# Mutating a minibinder against a Caenorhabditis ZZ-type domain-containing protein

The target is a ZZ-type domain-containing protein from Caenorhabditis.

Target sequence: MDKSEELELVPPELRQAVEDEHNNPTEVWKSGMGQLVQCSGTPGKKVYVTFYTHLDKKIIELYLEEAYALDQISKVAAKLLPTVEWKVCSGTQYQTDFEFNSSRQVYDSIKTTLIYQFNYLLVRLERLHPIRPFDQEANCNECRQMILGHRFKCTECADFDICQRCEARSIHPEHAMLRIVSKGTTHIPHYITANAPRYVFA

Starting binder: SEETLEEIIEKAKKAYEGLVRQAERSKRGELSDEEKKKLRGAMEFLNNLIEYYLEKNPDNEKLKELEKKIKKLMKDFQ

Structure prediction before any mutation:
Amino acid sequence: MDKSEELELVPPELRQAVEDEHNNPTEVWKSGMGQLVQCSGTPGKKVYVTFYTHLDKKIIELYLEEAYALDQISKVAAKLLPTVEWKVCSGTQYQTDFEFNSSRQVYDSIKTTLIYQFNYLLVRLERLHPIRPFDQEANCNECRQMILGHRFKCTECADFDICQRCEARSIHPEHAMLRIVSKGTTHIPHYITANAPRYVFA
Amino acid sequence: SEETLEEIIEKAKKAYEGLVRQAERSKRGELSDEEKKKLRGAMEFLNNLIEYYLEKNPDNEKLKELEKKIKKLMKDFQ
Repeated sequence: MDKSEELELVPPELRQAVEDEHNNPTEVWKSGMGQLVQCSGTPGKKVYVTFYTHLDKKIIELYLEEAYALDQISKVAAKLLPTVEWKVCSGTQYQTDFEFNSSRQVYDSIKTTLIYQFNYLLVRLERLHPIRPFDQEANCNECRQMILGHRFKCTECADFDICQRCEARSIHPEHAMLRIVSKGTTHIPHYITANAPRYVFA
Repeated sequence: SEETLEEIIEKAKKAYEGLVRQAERSKRGELSDEEKKKLRGAMEFLNNLIEYYLEKNPDNEKLKELEKKIKKLMKDFQ
């Protein structure tokens, strides 16, 4: 897909930001990087963002840019909760309103207190895959975090598992991996194991 | 180039005063259900903001006073 066709797939409200990135990648990148630390340059709109889970909350000062607001809050959420994949939604600890699907939608959801004193945004983080097992009761051998979602077990190494995030990075390419969606689905039919190494999977 | 703590506290006080006025409108039946929902969201935000600055400035008496005020307002608005 060439650049012209790619831009036609971008919502009209985001096309200028995509063109700016293509024309001045360092400026867009620097501006995005500055949202968490407030670097020199032109910051976005200062917004107090509260991130909720079902158990907890965290408020962060961010400088949100219209074109990148969803990416910005998503990156912060990933740093705050690195072991879990989350849907990024409008809402609070007790209520999810809707999932954010674009930076325009995030930016348009910024609220202002009376008399224009504060800009704020309430963000609810929902687990991305609520129908999957949330806990595989195994830790990732690469990132050392608890495996939530798909577990990838090495068919050749003893006691070696990785999470789907690490598997996507192909960190263990030398061996076949068994994808386990739920804890109870570890049966391997004989026709698969007939020529497998001598160790047995449960 | 950033706001001082004193400037933040003054803005929070003004925001609180605005929330009090809207809560009084609600008592008079002047707010729709959607407006009441927005008001609850604004109260929750201000409470979160005050807690954020109290964590950074735990001995600030003005912030402690504001915390008591906003929590009472939220309790009474229920």

All structures and binding outcomes here are computed predictions, not experimental measurements.

## Trial 1

Ile8→Phe/Phe45→Asn is predicted to diminish binding sharply relative to the template, the best design so far and here the starting binder. In the template, Ile8 in helix 1 rests against target Phe118, and Phe45 in helix 2 nestles among target Tyr48, Thr113, Phe118 and Tyr120. The mutant cannot be placed reliably, perhaps because a small amide poorly suits this aromatic patch.

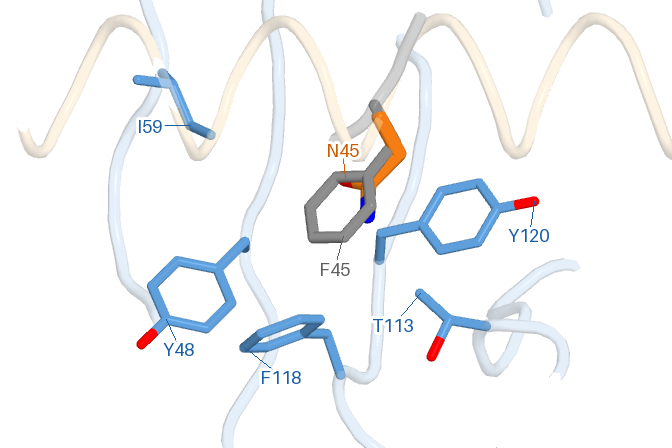
Phe45→Asn near target Tyr48, Phe118 and Tyr120, with the old side chain gray, the new one orange and target residues blue. Throughout, dashed lines are the polar contacts of just the one model drawn; a bond that most other predictions lack is treated as absent in the text.

## Trial 2

Leu19→Phe/Lys37→Phe gives a predicted loss. Position 19 in helix 1, previously without a stable partner, now grazes target Thr113. In helix 2, Phe37 lies against target Gln95, probably a poor trade for the lysine's salt bridge to target Asp97.

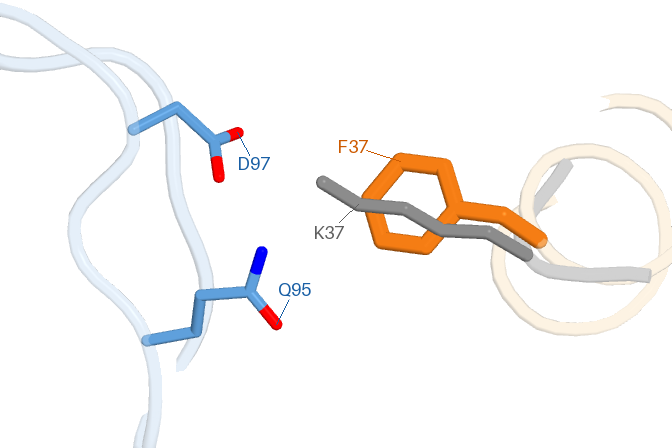
Lys37→Phe with target Gln95 and Asp97.

## Trial 3

Arg21→Lys/Ala42→Phe leaves predicted binding essentially level, and the template stays. Position 21 loses a faint contact with target Ile115. Phe42 meets target Thr113 and forms a backbone hydrogen bond to target Tyr120, while binder Glu44 reaches target Leu122. These additions may be offset as binder Phe45 leaves target Thr113 and binder Glu3 loses its salt bridge to target Lys46.

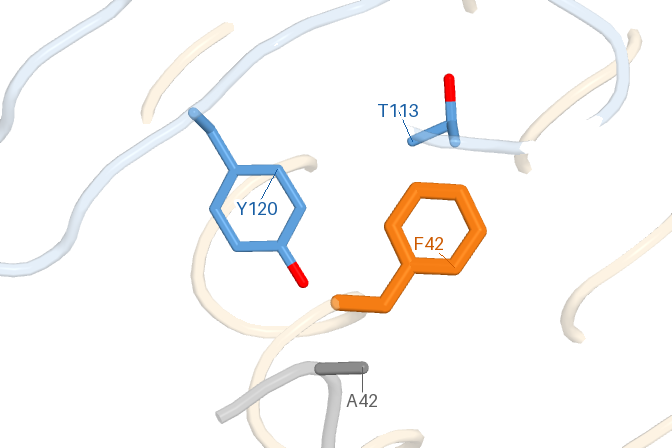
Ala42→Phe with target Thr113 and Tyr120.

## Trial 4

Lys11→Arg/Phe45→Gln produces a large predicted loss. Arg11 in helix 1 keeps the lysine's contact with target Phe118 and adds hydrogen bonds to the backbone of target Tyr116 and Gln117. Gln45, however, retains only target Tyr120 among the phenylalanine's partners, and the Glu3 salt bridge disappears. Losing the ring likely outweighs the new bonds.

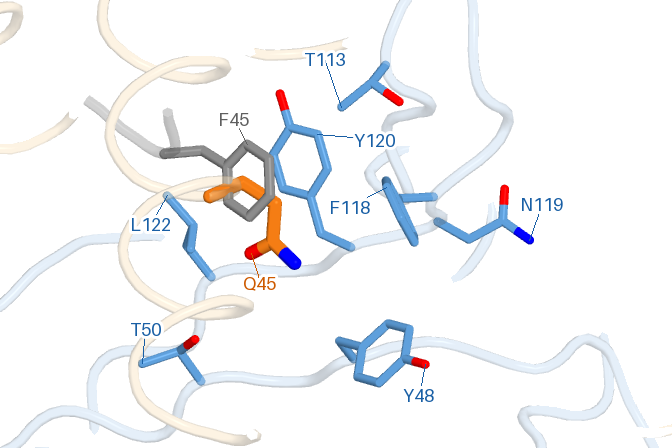
Phe45→Gln with target Tyr48, Phe118 and Tyr120.

## Trial 5

Glu2→Asp/Phe45→Leu is predicted to diminish binding greatly. Asp2, in the N-terminal loop, gives up a salt bridge to target Lys46 and a hydrogen bond to target Tyr63. The binder shifts, leaving Leu45 against target Tyr120 and Leu122 but away from Tyr48 and Phe118. Hydrophobicity alone may not suffice at position 45.

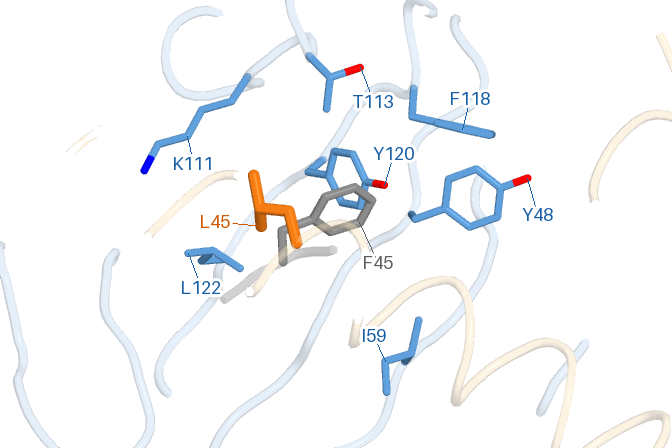
Phe45→Leu with target Tyr48, Phe118, Tyr120 and Leu122.

## Trial 6

Gln22→Met/Lys37→Glu/Phe45→Tyr brings a steep predicted loss, with no dependable binding arrangement. Gln22 in helix 1 lies against target Leu114 in the template. Glu37 reverses the charge that pairs with target Asp97, and Tyr45 adds a hydroxyl that the aromatic patch may not accommodate.

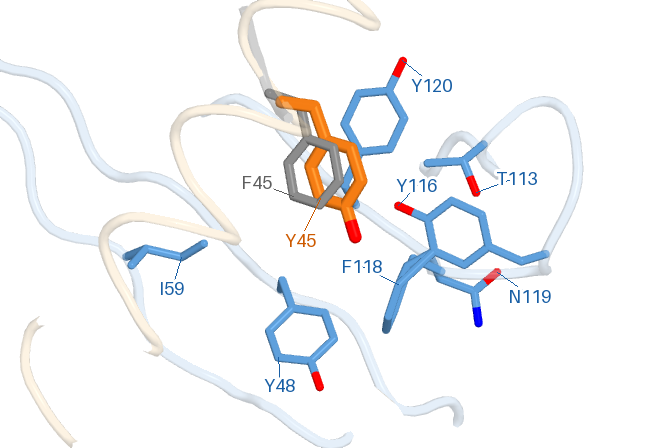
Phe45→Tyr with target Tyr48, Phe118 and Tyr120.

## Trial 7

Lys38→Arg/Asn47→Gln/Tyr52→Glu, all in helix 2, is predicted to diminish binding. Arg38, like the lysine, only brushes the target, and Gln47 loses a marginal contact with target Lys57. Binder Tyr52 covers target Ile59 and hydrogen-bonds to target Glu61, whereas Glu52 scarcely reaches Ile59 and may be repelled by Glu61. Hydrogen bonds from binder Asn48 to target Thr50 and binder Tyr53 to target Tyr48 also vanish.

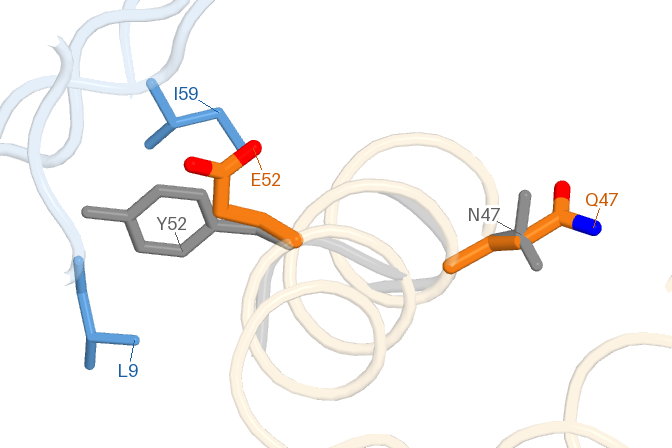
Tyr52→Glu and Asn47→Gln with target Leu9 and Ile59, the old binder overlaid on the new pose.

## Trial 8

A predicted loss follows from Glu2→Leu/Gln22→Met/Lys37→Glu. Met22 preserves the contact with target Leu114, but Leu2 and Glu37 forfeit the salt bridges to target Lys46 and Asp97, a plausible cause. Trial 6 shares the mutations at 22 and 37 yet fares far worse than its template, which points to Tyr45 as an added liability there.

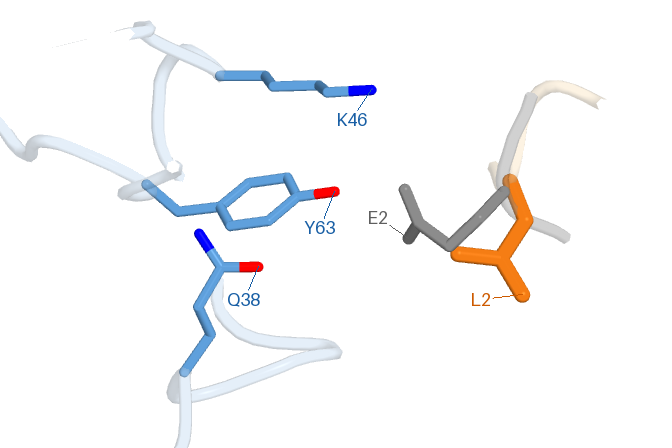
Glu2→Leu with target Gln38, Lys46 and Tyr63.

## Trial 9

Ala15→Ser/Lys38→Arg is predicted to boost binding and becomes the template. Ser15 in helix 1 skims target Thr113 and Phe118 just as alanine does. Arg38 keeps a light contact with target Tyr120 and adds another with target Lys111. Such small differences do not explain the gain.

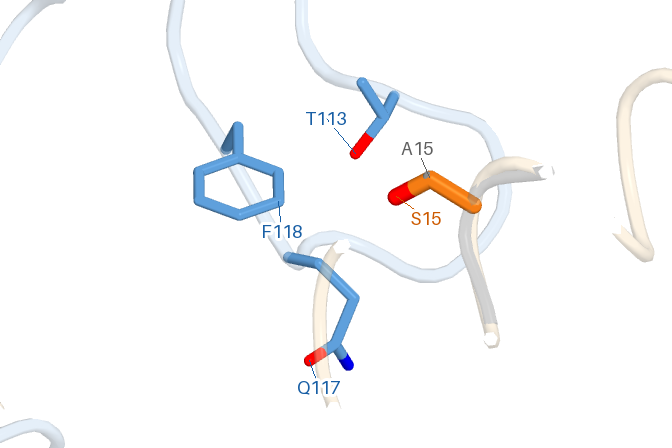
Ala15→Ser with target Thr113, Gln117 and Phe118, the old binder overlaid on the new pose.

## Trial 10

Glu3→Met/Leu49→Glu causes a large predicted loss and leaves the binder's position uncertain. Glu3 is only loosely in contact with target Lys46 in this template, whereas Leu49 in helix 2 sits against target Tyr48 and Phe118. Burying a carboxylate between those rings is the likelier problem.

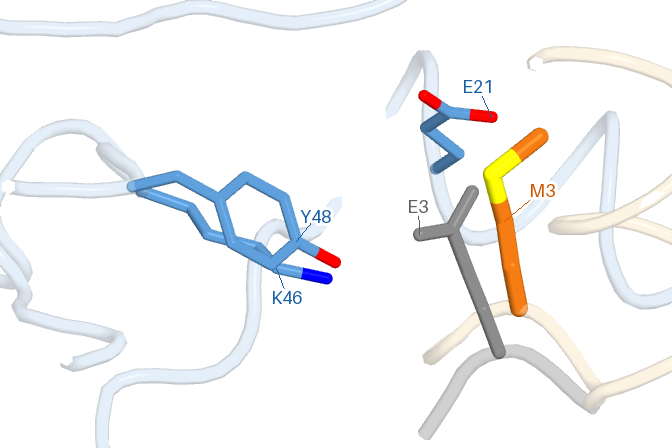
Glu3→Met with target Glu21, Lys46 and Tyr48, the variant overlaid on the earlier pose.

## Trial 11

Gly18→Glu/Leu19→Ile yields a predicted gain and is carried forward. Where glycine has no stable partner, Glu18 extends from helix 1 onto target Leu114 and Ile115. Position 19 remains without a lasting contact, but binder Lys11 gains a hydrogen bond to the backbone of target Gln117. Closer engagement of this target loop may contribute, as may replacing a helix-destabilizing glycine.

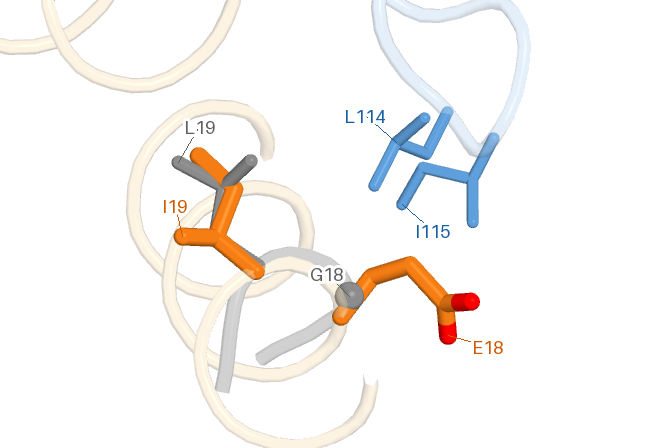
Gly18→Glu and Leu19→Ile with target Leu114 and Ile115.

## Trial 12

Glu2→Asp/Ser26→Ala/Lys62→Glu is predicted to boost binding, making it the new template. These positions, in the N-terminal loop, helix 1 and helix 3, have no persistent target contact before or after, so their contacts offer no explanation. The result does suggest that Phe45→Leu, rather than Glu2→Asp, drives the loss in trial 5.

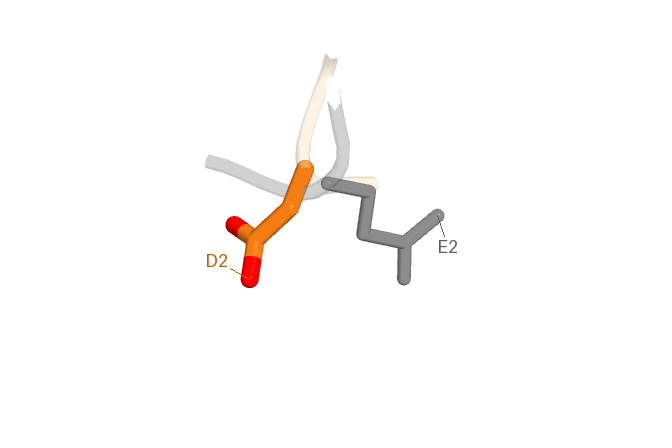
Glu2→Asp, with no target residue close enough to draw.

## Trial 13

With Ile19→Tyr/Lys37→His, the predicted loss is large. Ile19 now lies against target Tyr116 in the template, but Tyr19 meets target Leu114 instead. His37 lacks the salt bridge to target Asp97. Binder Lys11 and Lys14 lose their hydrogen bond and packing contact, respectively, with target Gln117, and binder Ala42 loses its backbone bond to target Tyr120. The bulkier ring may disturb the fit along the loop.

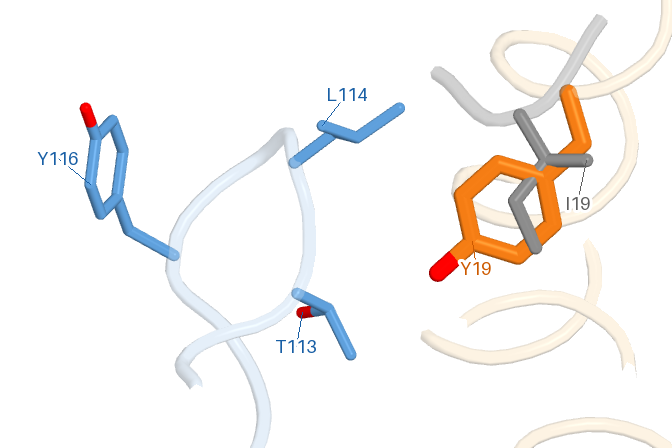
Ile19→Tyr with target Thr113, Leu114 and Tyr116.

## Trial 14

Glu44→Tyr/Asn48→His, in helix 2, is predicted to diminish binding severely. Glu44 hydrogen-bonds to target Tyr52 and rests against target Thr92 and Leu122, while Tyr44 keeps only Thr92. Asn48 hydrogen-bonds to target Thr50, Tyr52 and Lys57, while His48 keeps only the Tyr52 bond. Added packing against target Tyr52 and Ile59 apparently cannot replace this polar network.

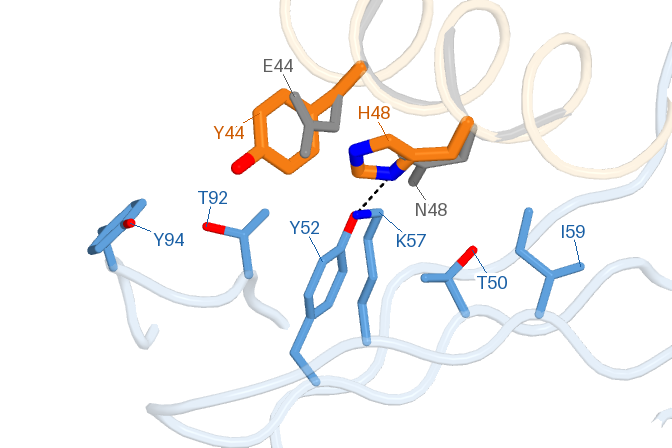
Asn48→His and Glu44→Tyr with target Thr50, Tyr52, Lys57 and Thr92, the old binder overlaid on the new pose.

## Trial 15

Glu3→Asp/Glu44→Arg/Tyr52→Trp results in a heavy predicted loss. Asp3 maintains the salt bridge to target Lys46, but Arg44 loses the hydrogen bond to target Tyr52 and only grazes the glutamate's partners. Trp52 keeps target Ile59 while losing target Tyr48 and the hydrogen bond to target Glu61, which binder Asp2 now approaches with a like charge. The links to target Gln117 and Tyr120 lost in trial 13 break again. The missing hydrogen bonds probably contribute.

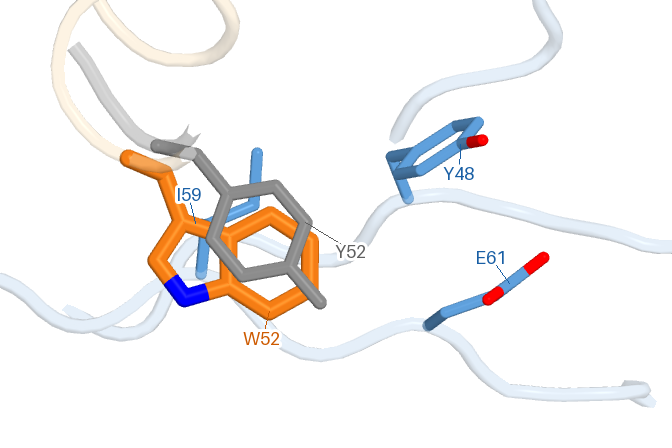
Tyr52→Trp with target Tyr48, Ile59 and Glu61.

## Trial 16

Glu3→Asp/Gln22→Gly is predicted to diminish binding, so the template stays. Asp3 hardly reaches target Lys46, although binder Asp2 takes over the salt bridge. Gly22 loses the glutamine's contact with target Tyr116, and binder Lys11 and Lys14 lose interactions with target Gln117. Glycine may loosen helix 1 beside this loop.

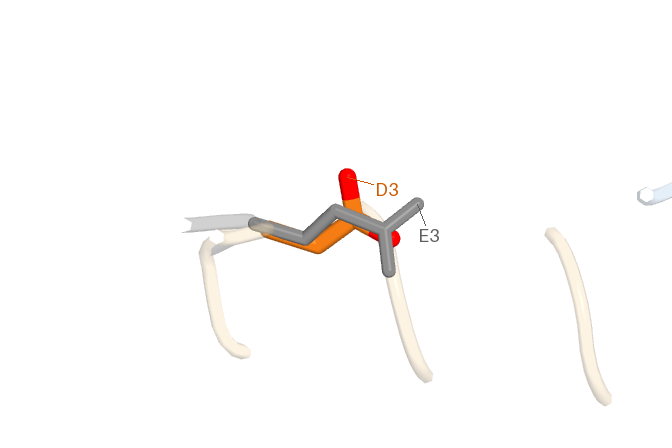
Glu3→Asp, with the old binder overlaid on the new pose and no target residue close enough to draw.

## The best design and what the target favors

The trial 12 design is the best overall, with a confidently modelled interface and a large predicted gain over the start. It carries Glu2→Asp/Ala15→Ser/Gly18→Glu/Leu19→Ile/Ser26→Ala/Lys38→Arg/Lys62→Glu.

Final binder: SDETLEEIIEKAKKSYEEIVRQAERAKRGELSDEEKKRLRGAMEFLNNLIEYYLEKNPDNEELKELEKKIKKLMKDFQ

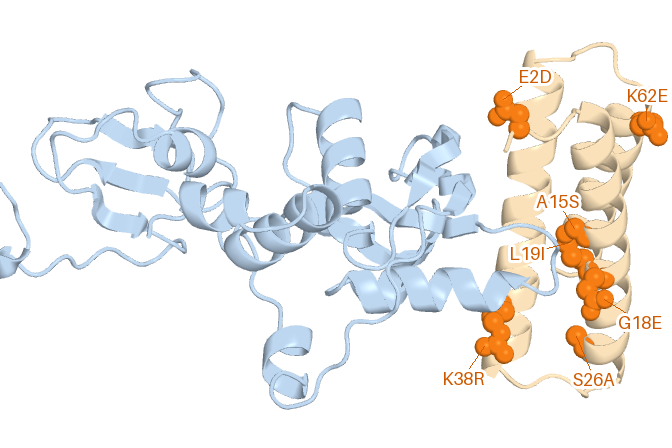
The final complex, with the target pale blue, the binder pale orange and side chains that differ from the start as orange spheres.

Because every trial combines mutations, individual preferences remain inferences. The predictions favor a hydrophobic center on helix 2, with Phe45 and Leu49 against target Tyr48 and Phe118. Every variant replacing Phe45, whether with an amide, leucine or tyrosine, shows a large predicted loss.

Around this center, they favor well-matched hydrogen bonding: binder Glu44 and Asn48 with the target's Thr50, Tyr52 and Lys57 region, and binder Tyr52 and Tyr53 with target Glu61 and Tyr48, respectively. Complementary charges line the edges, pairing binder Lys37 with target Asp97, Glu51 with target Lys57, and Glu3 with target Lys46.

Helix 1 fares best following the target loop from Ile115 to Phe118. Binder Lys11 and Ser15 hydrogen-bond to its backbone in the final model, while Glu18, Ile19 and Gln22 lie against target Tyr116. The predictions argue against aromatic rings at binder position 19, glycine at 22, losing the positive charge at 37, an acid at 49 or 52, and bulkier replacements at 44, 48 and 52.